# Side-chain preferences at a nanobody interface with a DUF6916 protein

## The starting design

The starting design is a 122-residue nanobody set against a mostly loop-built surface of its target, a DUF6916 domain-containing protein from Sphingomonas. Binding has not been measured: every structure and outcome described here is a computational prediction.

Target sequence: MTDTQPLPRQIKIEEFLPLVDKTFEVHCDPRNVHLTLIKAIPGRQRAFDDRPPFTLIFHSTPDILLVDGLYVMKSAGFGPDSIFIAPTVAAPGAAPGYYYQAVFN

Starting nanobody: QVQLQESGGGLVQAGGSLRLSCAAAGRIDSINVFGWFRQAPGKEREFVGTMKWSSGRTYYADSVKGRFIISRDNAKNTVYLQMNSLKPEDTAVYYCAALKGNIVSLGFFDYWGQGTQVTVSS

Co-folded model of the target and the binder:
């Protein structure tokens, strides 16, 4: 029996690994934008009774800067689901634009 | 609605510092982001920096990183722009702006102050 107000589902890194280099639609105001998933990075500490930690890195073109926040995001085979993202520092030599991280602990 | 009023502009020598204030009044609980923009004569208004109000997280244009610091006083509903190591190219009218949405872009900011002049002499 499912609750009428479901708990947030456990989002796992395996959902993103096939989507590296693919586009995510981000639902935001005043219009939806697109980010590219460029990395899915497993964390060091793993507990088999819990979701292993991981970090996603997304990229946008230089014309789009999103503030940090919880966004409904979707791609082929993922979502719509809510993901918290925040701007982060680009790696040296990275393509122009803005970079965002989503940290799943 | 939201009203924004900048203050603290003036004339300063190159290498100097100045602090701008942006007092916000009205339905501030609807605001997601406060931002600073500037416009030099004959140029388009350009992004300087933003602060997400709920978290205090800031983001800056490359041209001002390390020299400008955005801060806030929640009790006074005021956002500050501390400008250090000022250069003549920082001369502009500085505008405070407020955004209800998620995309930092000149055309998407909902509320604007009237601006305050900053002049940096060489």
């Amino acid at each position: 029996m499912t609750d009428t107000q479901p708990l947030p589902r456990q989002i796992k890194i395996e959902e993103f690994l096939p989507l590296v280099d693919k586009t995510f639609e981000v639902h935001c105001d005043p219009r939806n934008v697109h980010l590219t998933l460029i990395k899915a990075i497993p964390g060091r500490q793993r507990a088999f009774d819990d979701r292993p930690p991981f970090t996603l890195i997304f990229h946008s073109t230089p014309d789009i800067l999103l503030v940090d926040g919880l966004y409904v995001m979707k791609s082929a085979g993922f979502g719509p689901d809510s993901i918290f993202i925040a701007p982060t520092v680009a790696a040296p030599g990275a393509a122009p634009g803005y970079y965002y991280q989503a940290v799943f602990n | 609605q939201v009203q924004l009023q900048e203050s603290g502009g003036g004339l300063v020598q190159a290498g100097g510092s100045l602090r701008l204030s942006c007092a916000a009044a009205g339905r501030i609980d609807s605001i997601n982001v406060f931002g600073w923009f500037r416009q030099a004569p004959g140029k388009e208004r350009e992004f300087v920096g933003t602060m997400k109000w709920s978290s205090g997280r800031t983001y800056y244009a490359d041209s001002v990183k390390g020299r400008f610091i955005i801060s806030r006083d929640n009790a006074k509903n005021t956002v500050y722009l501390q400008m250090n190591s000022l250069k003549p190219e920082d001369t502009a009218v500085y505008y405070c702006a407020a955004l209800k949405g998620n995309i930092v872009s000149l055309g998407f900011f909902d509320y604007w102050g009237q601006g305050t002049q900053v002049t940096v002499s060489s």

Residues are numbered sequentially along each chain, without an antibody numbering scheme. The binder's CDR3 lies between the target's 28–33 and 62–68 segments, held by backbone hydrogen bonds from Asn102 and Val104. In CDR2, Lys52 and Arg57 form salt bridges with target Asp68, and Tyr59 rests on target Pro87. Binder Val33 in CDR1 covers target Val67, while framework Phe47 meets target Leu65.

Each trial makes one or two swaps in the running best and is judged against it.

## The centre of CDR3 and its flanks

The first trial puts aspartate in place of Asn102, which lies against target Cys28 and Tyr71 and hydrogen-bonds to the backbone of target Asp29 and Val67. Predicted binding is improved, and the swap is carried forward. Aspartate has nearly the same shape and keeps all these contacts, so they do not explain the gain.

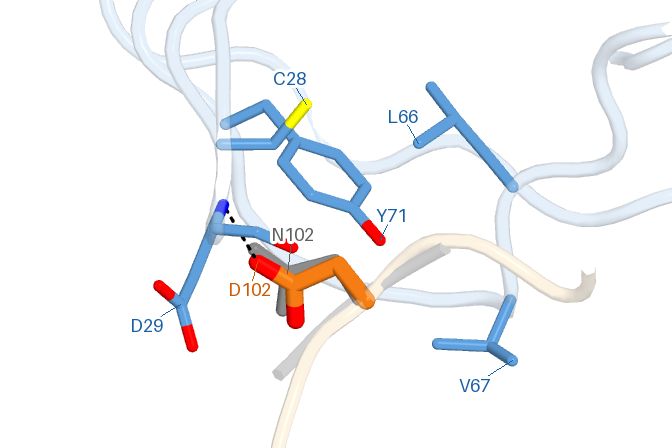
Aspartate in place of Asn102 near target Cys28, Asp29, Val67 and Tyr71, with the old side chain gray, the new one orange and target residues blue. Here and below, any dashes link polar atoms that lie close in one sampled model; only those that persist from model to model count as bonds in the text.

Next comes glutamate in place of Tyr59, whose ring now reaches target Leu65, Pro87 and Tyr98. The variant comes out behind in the prediction. Only the Pro87 contact survives, suggesting that a charged, flexible side chain covers this largely nonpolar patch poorly.

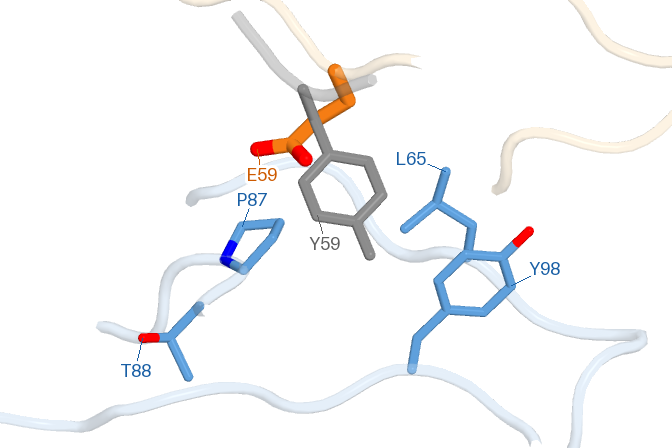
Glutamate in place of Tyr59, with target Leu65, Pro87, Thr88 and Tyr98.

Methionine is then tried in place of binder Val33, the partner of target Val67. Predicted binding is sharply reduced. The model cannot place the nanobody reliably, perhaps because the longer side chain overfills a snug space.

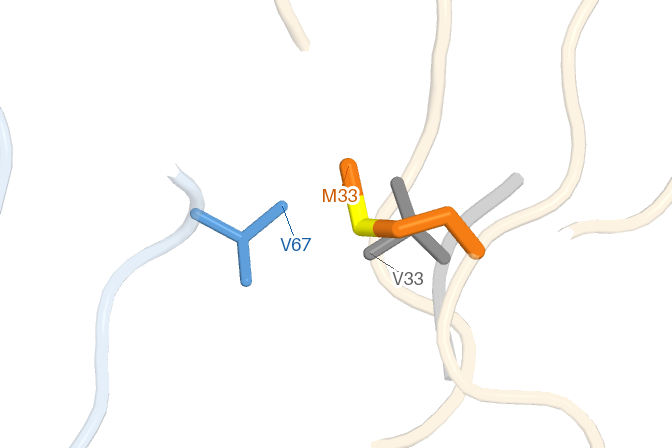
Methionine in place of binder Val33, beside target Val67.

The following trial combines phenylalanine in place of Ile103 with threonine in place of Phe108. Both original residues touch target Pro30, and Ile103 also meets target Cys28 and Val33. The pair is predicted to be highly damaging. Phe103 leaves Cys28 and gains target Arg31, Ile64 and a backbone bond to Asp29, while Thr108 stays on Pro30 and binder Ser55 bonds to target Asp68. These additions do not account for the loss, and the two swaps cannot be separated here.

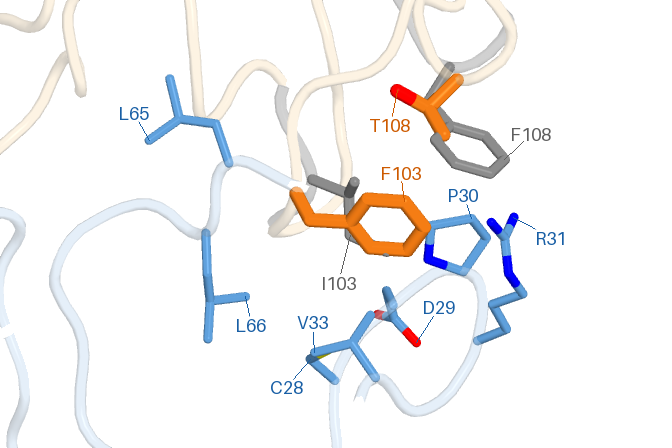
Phenylalanine in place of Ile103 and threonine in place of Phe108, with target Cys28, Asp29, Pro30, Arg31 and Val33.

Tryptophan in place of binder Val33 is paired with leucine in place of Phe108, altering the contacts with target Val67 and Pro30 respectively. This design falls far behind in the prediction, with no dependable arrangement of the complex. Crowding at position 33 would fit the methionine result, although the leucine may contribute.

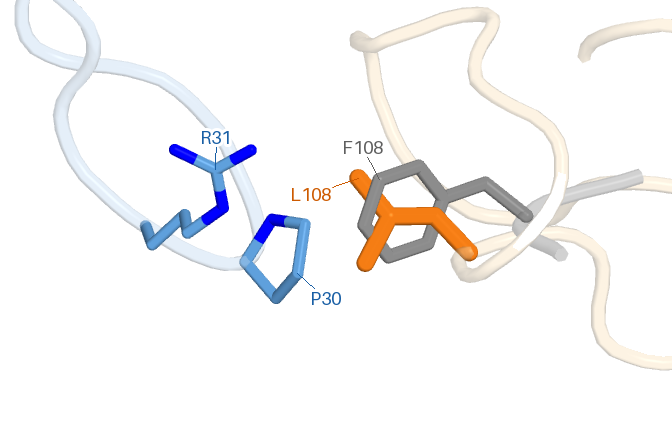
Leucine in place of Phe108, near target Pro30 and Arg31.

Another trial puts tryptophan in place of both Val104, which contacts and backbone-bonds to target Leu65, and Phe108, the neighbour of target Pro30. Predicted binding drops steeply. The docking becomes uncertain, possibly because one or both large rings keep CDR3 from seating.

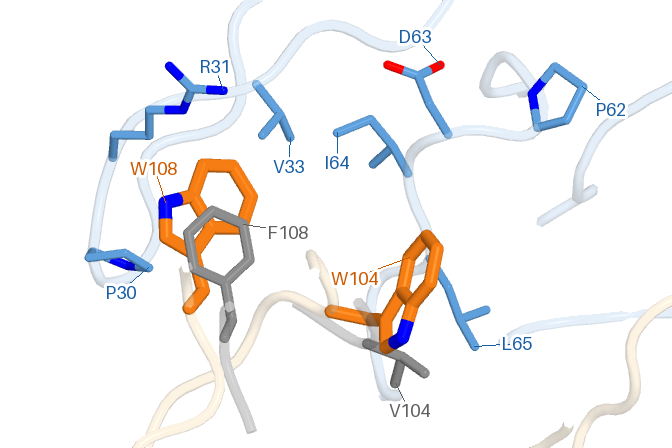
Tryptophan in place of Val104 and Phe108, with target Pro30, Arg31 and the Pro62–Leu65 stretch.

Glutamate in place of Gly101 adds a side chain where the binder only grazes target Asp29. The swap is predicted to be very damaging. No trustworthy complex emerges; the added bulk, or repulsion between neighbouring carboxylates, could be responsible.

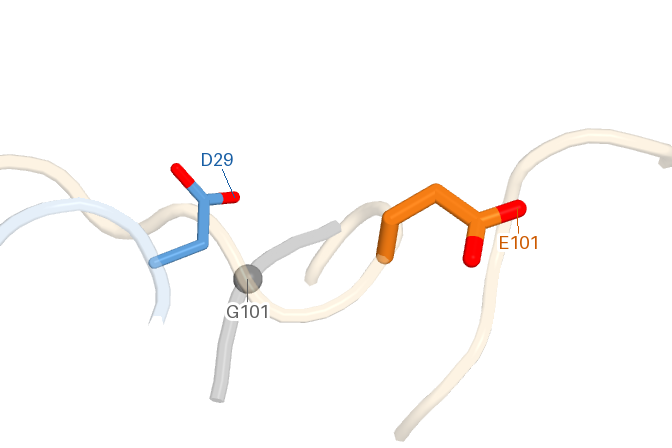
Glutamate in place of Gly101, laid onto the earlier design's pose beside target Asp29.

Glycine in place of Asp102 removes the side chain from the residue that meets target Cys28, Asp29, Val67 and Tyr71. Predicted binding is greatly reduced, and the model finds no settled placement. Glycine can still make backbone bonds, so the side chain shared in outline by asparagine and aspartate probably helps hold the loop in position.

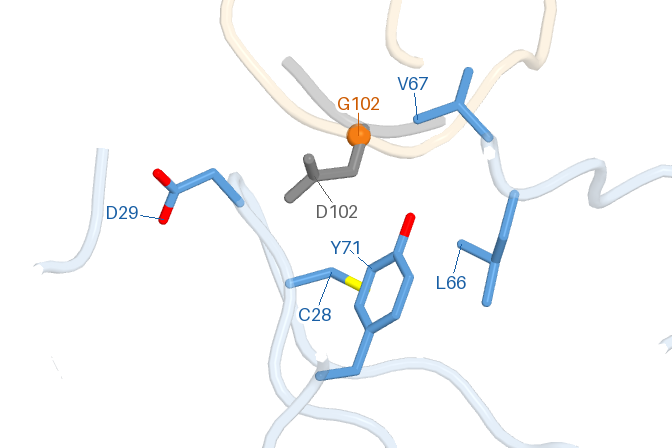
Glycine in place of Asp102, among target Cys28, Asp29, Leu66, Val67 and Tyr71.

## CDR2 and the surrounding loops

Tyrosine in place of Arg57, which is salt-bridged to target Asp68, is tested with valine in place of Ser105, which has no lasting target contact. The combination comes out ahead in the prediction and becomes the running best. Tyr57 spreads over target Asp68, Ala86 and Pro87 and hydrogen-bonds to the Pro87 backbone, while Val105 brushes target Asp63. Binder Lys52 now leans on Asp68, and Ser55 hydrogen-bonds to it. The ring's broader coverage plausibly outweighs the lost salt bridge, but neither swap is tested alone.

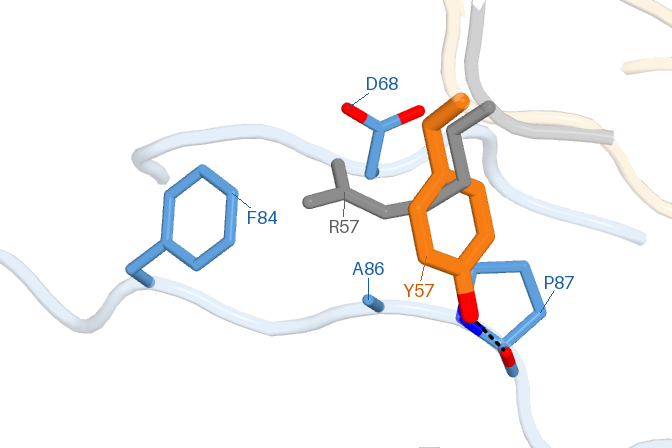
Tyrosine in place of Arg57, with target Asp68, Phe84, Ala86 and Pro87.

Serine in place of the binder's own Asp29 changes a CDR1 residue that makes no sustained contact. Predicted binding is essentially unchanged, and the running best stands. Serine also stays clear of the target, which probably explains why the swap is tolerated.

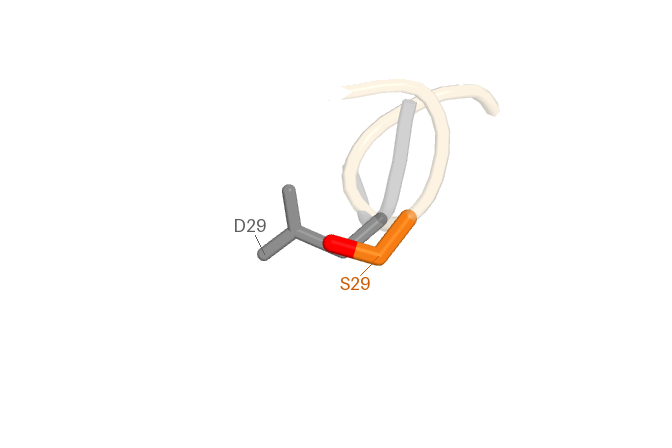
Serine in place of binder Asp29, with no target residue near enough to be drawn.

Isoleucine is next put in place of both Tyr59, on target Leu65, Pro87 and Tyr98, and Phe108, on target Pro30. A large loss of binding is predicted. Ile59 no longer reaches Tyr98 and Ile108 leaves the target, although binder Ile103 picks up target Ile64. As with glutamate at 59, shorter reach may matter, but the share of each swap is unknown.

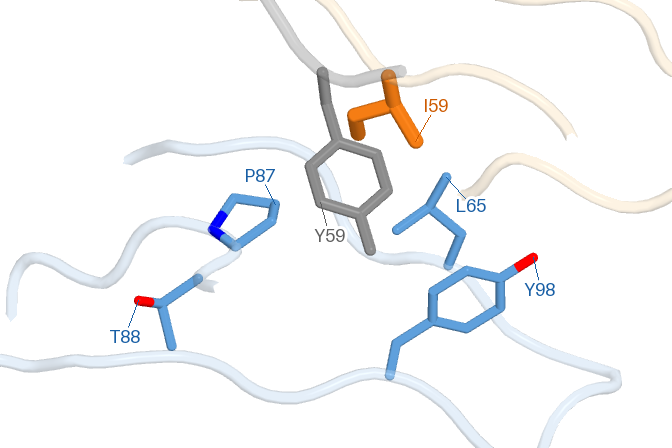
Isoleucine in place of Tyr59, with target Leu65, Pro87, Thr88 and Tyr98.

Leucine in place of Lys100 alters a residue in only glancing contact with target Asp29. The variant comes out far behind in the prediction. Leucine keeps that faint contact, but binder Ile103 gains target Arg31 and Ile64, and Phe108 loses target Pro30. Lysine may support the loop's shape, or supply a useful positive charge near the target's aspartate.

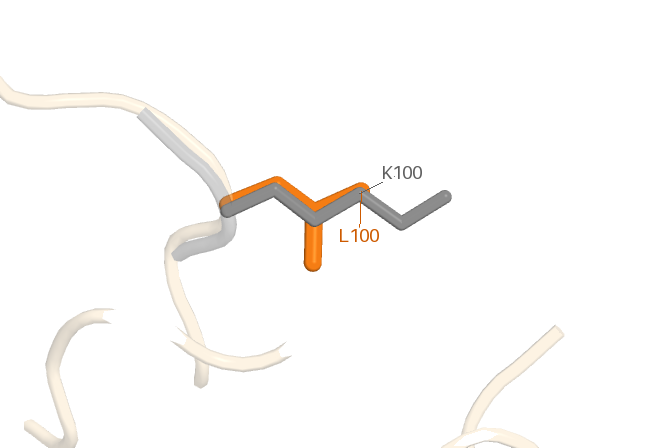
Leucine in place of Lys100, with no target residue near enough to be drawn.

Isoleucine in place of Val104 adds one carbon to the residue lying on target Leu65. Predicted binding is reduced. The backbone bond persists, and both Ile104 and binder Lys52 reach target Val67, but Tyr57 no longer rests on target Pro87. The extra bulk may nudge the binder out of its fit.

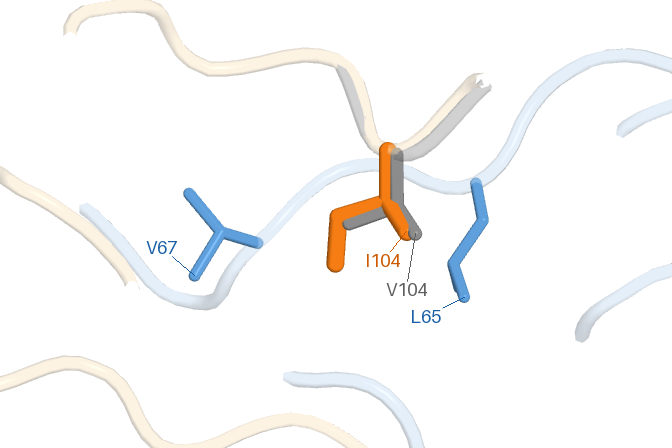
Isoleucine in place of Val104, beside target Leu65 and Val67.

Phenylalanine in place of Ile103 is now tried alone, at a position touching target Cys28, Asp29, Pro30 and Val33. It is predicted to be severely damaging. The ring adds target Arg31, Ile64 and Leu66, yet binder Val104 loses its packing against target Leu65 and Phe108 parts from Pro30. It seems to gain contacts by displacing its neighbours, and could alone explain the earlier loss with threonine at 108.

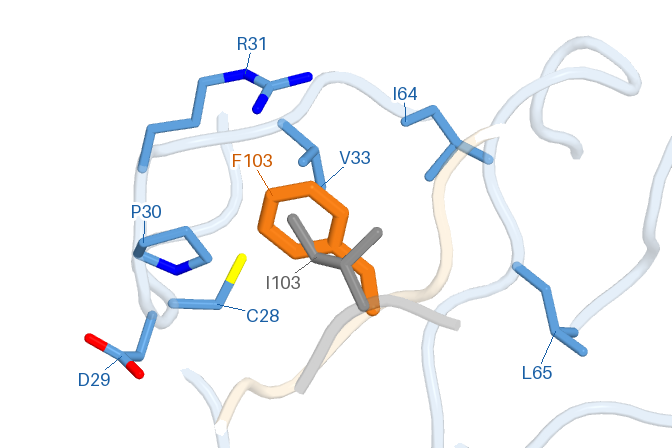
Phenylalanine in place of Ile103, among target Cys28–Arg31, Val33, Ile64 and Leu65.

Proline in place of Ser55 accompanies glutamate in place of Tyr57. The serine hydrogen-bonds to target Asp68, and the tyrosine covers target Asp68, Ala86 and Pro87. Predicted binding is much reduced, and the complex is no longer modelled with confidence. Proline lacks the hydroxyl and glutamate brings like charge toward Asp68, so either could be at fault.

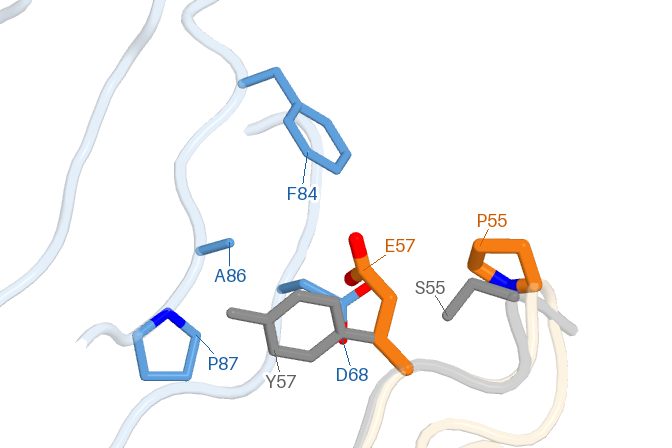
Proline in place of Ser55 and glutamate in place of Tyr57, laid onto the earlier design's pose near target Asp68, Ala86 and Pro87.

## CDR3 along the target's Asp29 and Leu65 loops

Glutamate in place of Phe108 exchanges the ring on target Pro30 for an acid. The swap is predicted to be advantageous and is kept. Glu108 forms a salt bridge with target Arg31, and binder Ile103 trades target Asp29 for Arg31. Charge pairing probably offers more here than the ring did, and none of the uncharged replacements could supply it.

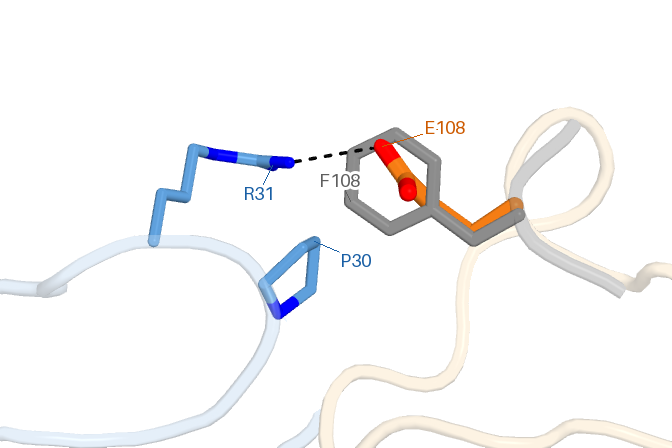
Glutamate in place of Phe108, with target Pro30 and Arg31.

Methionine in place of Asn32 is combined with glutamate in place of Lys100; the originals lightly touch target Val67 and Asp29 respectively. The design trails far behind in the prediction, lacking a well-defined binding position. Losing the lysine may again be the cause, as with leucine, though methionine's part is unresolved.

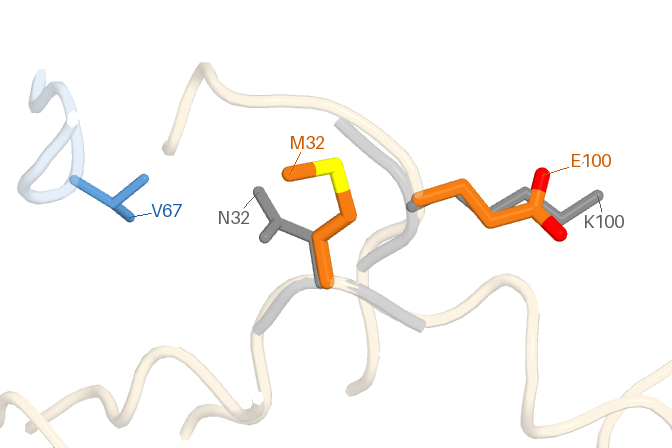
Methionine in place of Asn32 and glutamate in place of Lys100, with target Val67.

A further trial sets asparagine in place of Leu99, which has no persistent target contact, and alanine in place of Val104, on target Leu65. Predicted binding is improved, and both swaps are carried forward. Asn99 stays off the target, while Ala104 retains the backbone bond and contact with Leu65. Binder Val105 settles onto target Asp63, Ile64 and Leu65, and Ile103 leaves target Cys28. A smaller residue at 104 may let the loop sit closer, consistent with the larger variants there, but asparagine could also contribute.

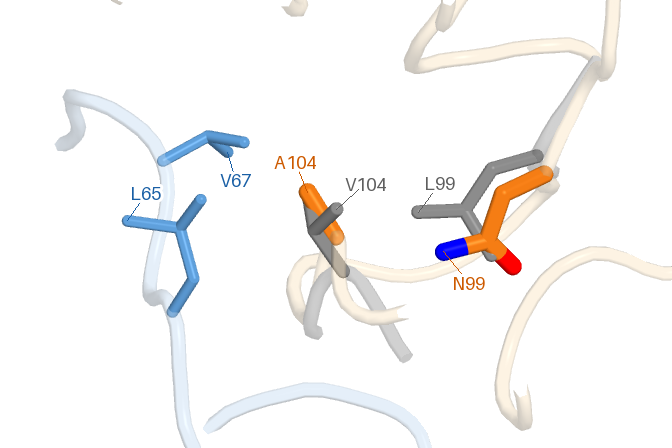
Asparagine in place of Leu99 and alanine in place of Val104, with target Leu65 and Val67.

Threonine in place of Gly101 revisits the position that skims target Asp29. This variant comes out behind in the prediction. Threonine presses against target Asp29 and Pro30, while binder Ile103 loses target Arg31. Together with glutamate, it suggests that the loop has little room for a side chain here.

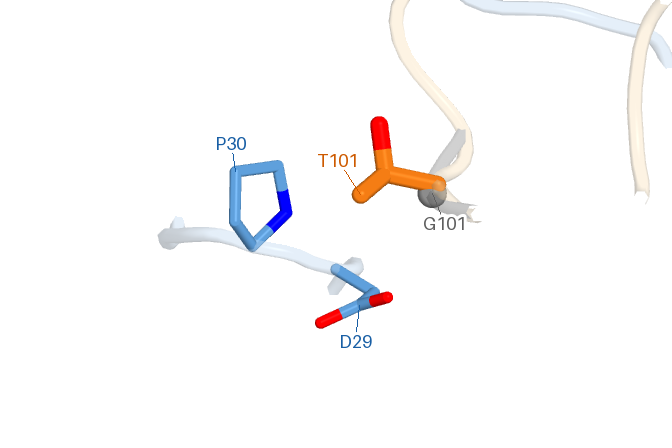
Threonine in place of Gly101, beside target Asp29 and Pro30.

## The final interface

The best design overall carries Tyr57, Asn99, Asp102, Ala104, Val105 and Glu108. It comes out far ahead of the start in the prediction, with a confidently modelled interface.

Final nanobody: QVQLQESGGGLVQAGGSLRLSCAAAGRIDSINVFGWFRQAPGKEREFVGTMKWSSGYTYYADSVKGRFIISRDNAKNTVYLQMNSLKPEDTAVYYCAANKGDIAVLGEFDYWGQGTQVTVSS

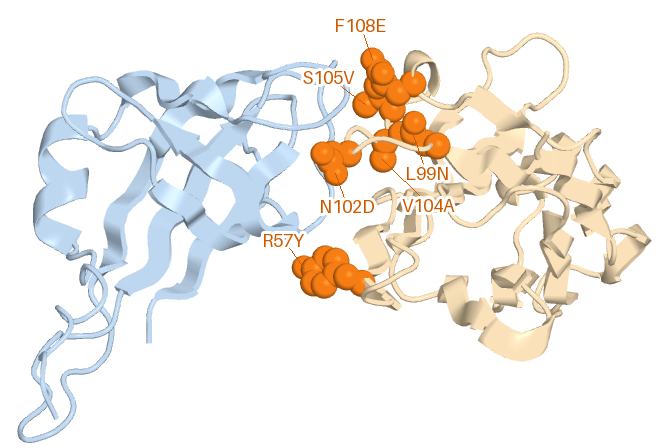
The whole final complex, with the target pale blue, the binder pale orange and side chains that differ from the start as orange spheres.

The predictions favor a close-fitting CDR3 bonded to the backbone of target Asp29, Leu65 and Val67. In the binder, this means aspartate at 102, isoleucine at 103 and an acid at 108 facing target Arg31, with glycine and lysine retained at 101 and 100. A small residue at 104 and valine at 105 suit the target's Asp63–Leu65 stretch, though each arrived with another swap.

Outside CDR3, the predictions favor a compact valine at binder position 33 against target Val67, and hydrogen-bond donors at 52 and 55 for target Asp68. Tyrosines at 57 and 59 cover the patch around target Pro87, while framework Phe47 and Lys65 meet target Leu65 and Val89 respectively.

The changes to avoid, on these predictions, are added bulk at binder positions 33, 101, 103 and 104, removal of the side chain at 102, and loss of Lys100 or the ring at 59. Extra contacts at one position appear to be of little value when they unseat its neighbours.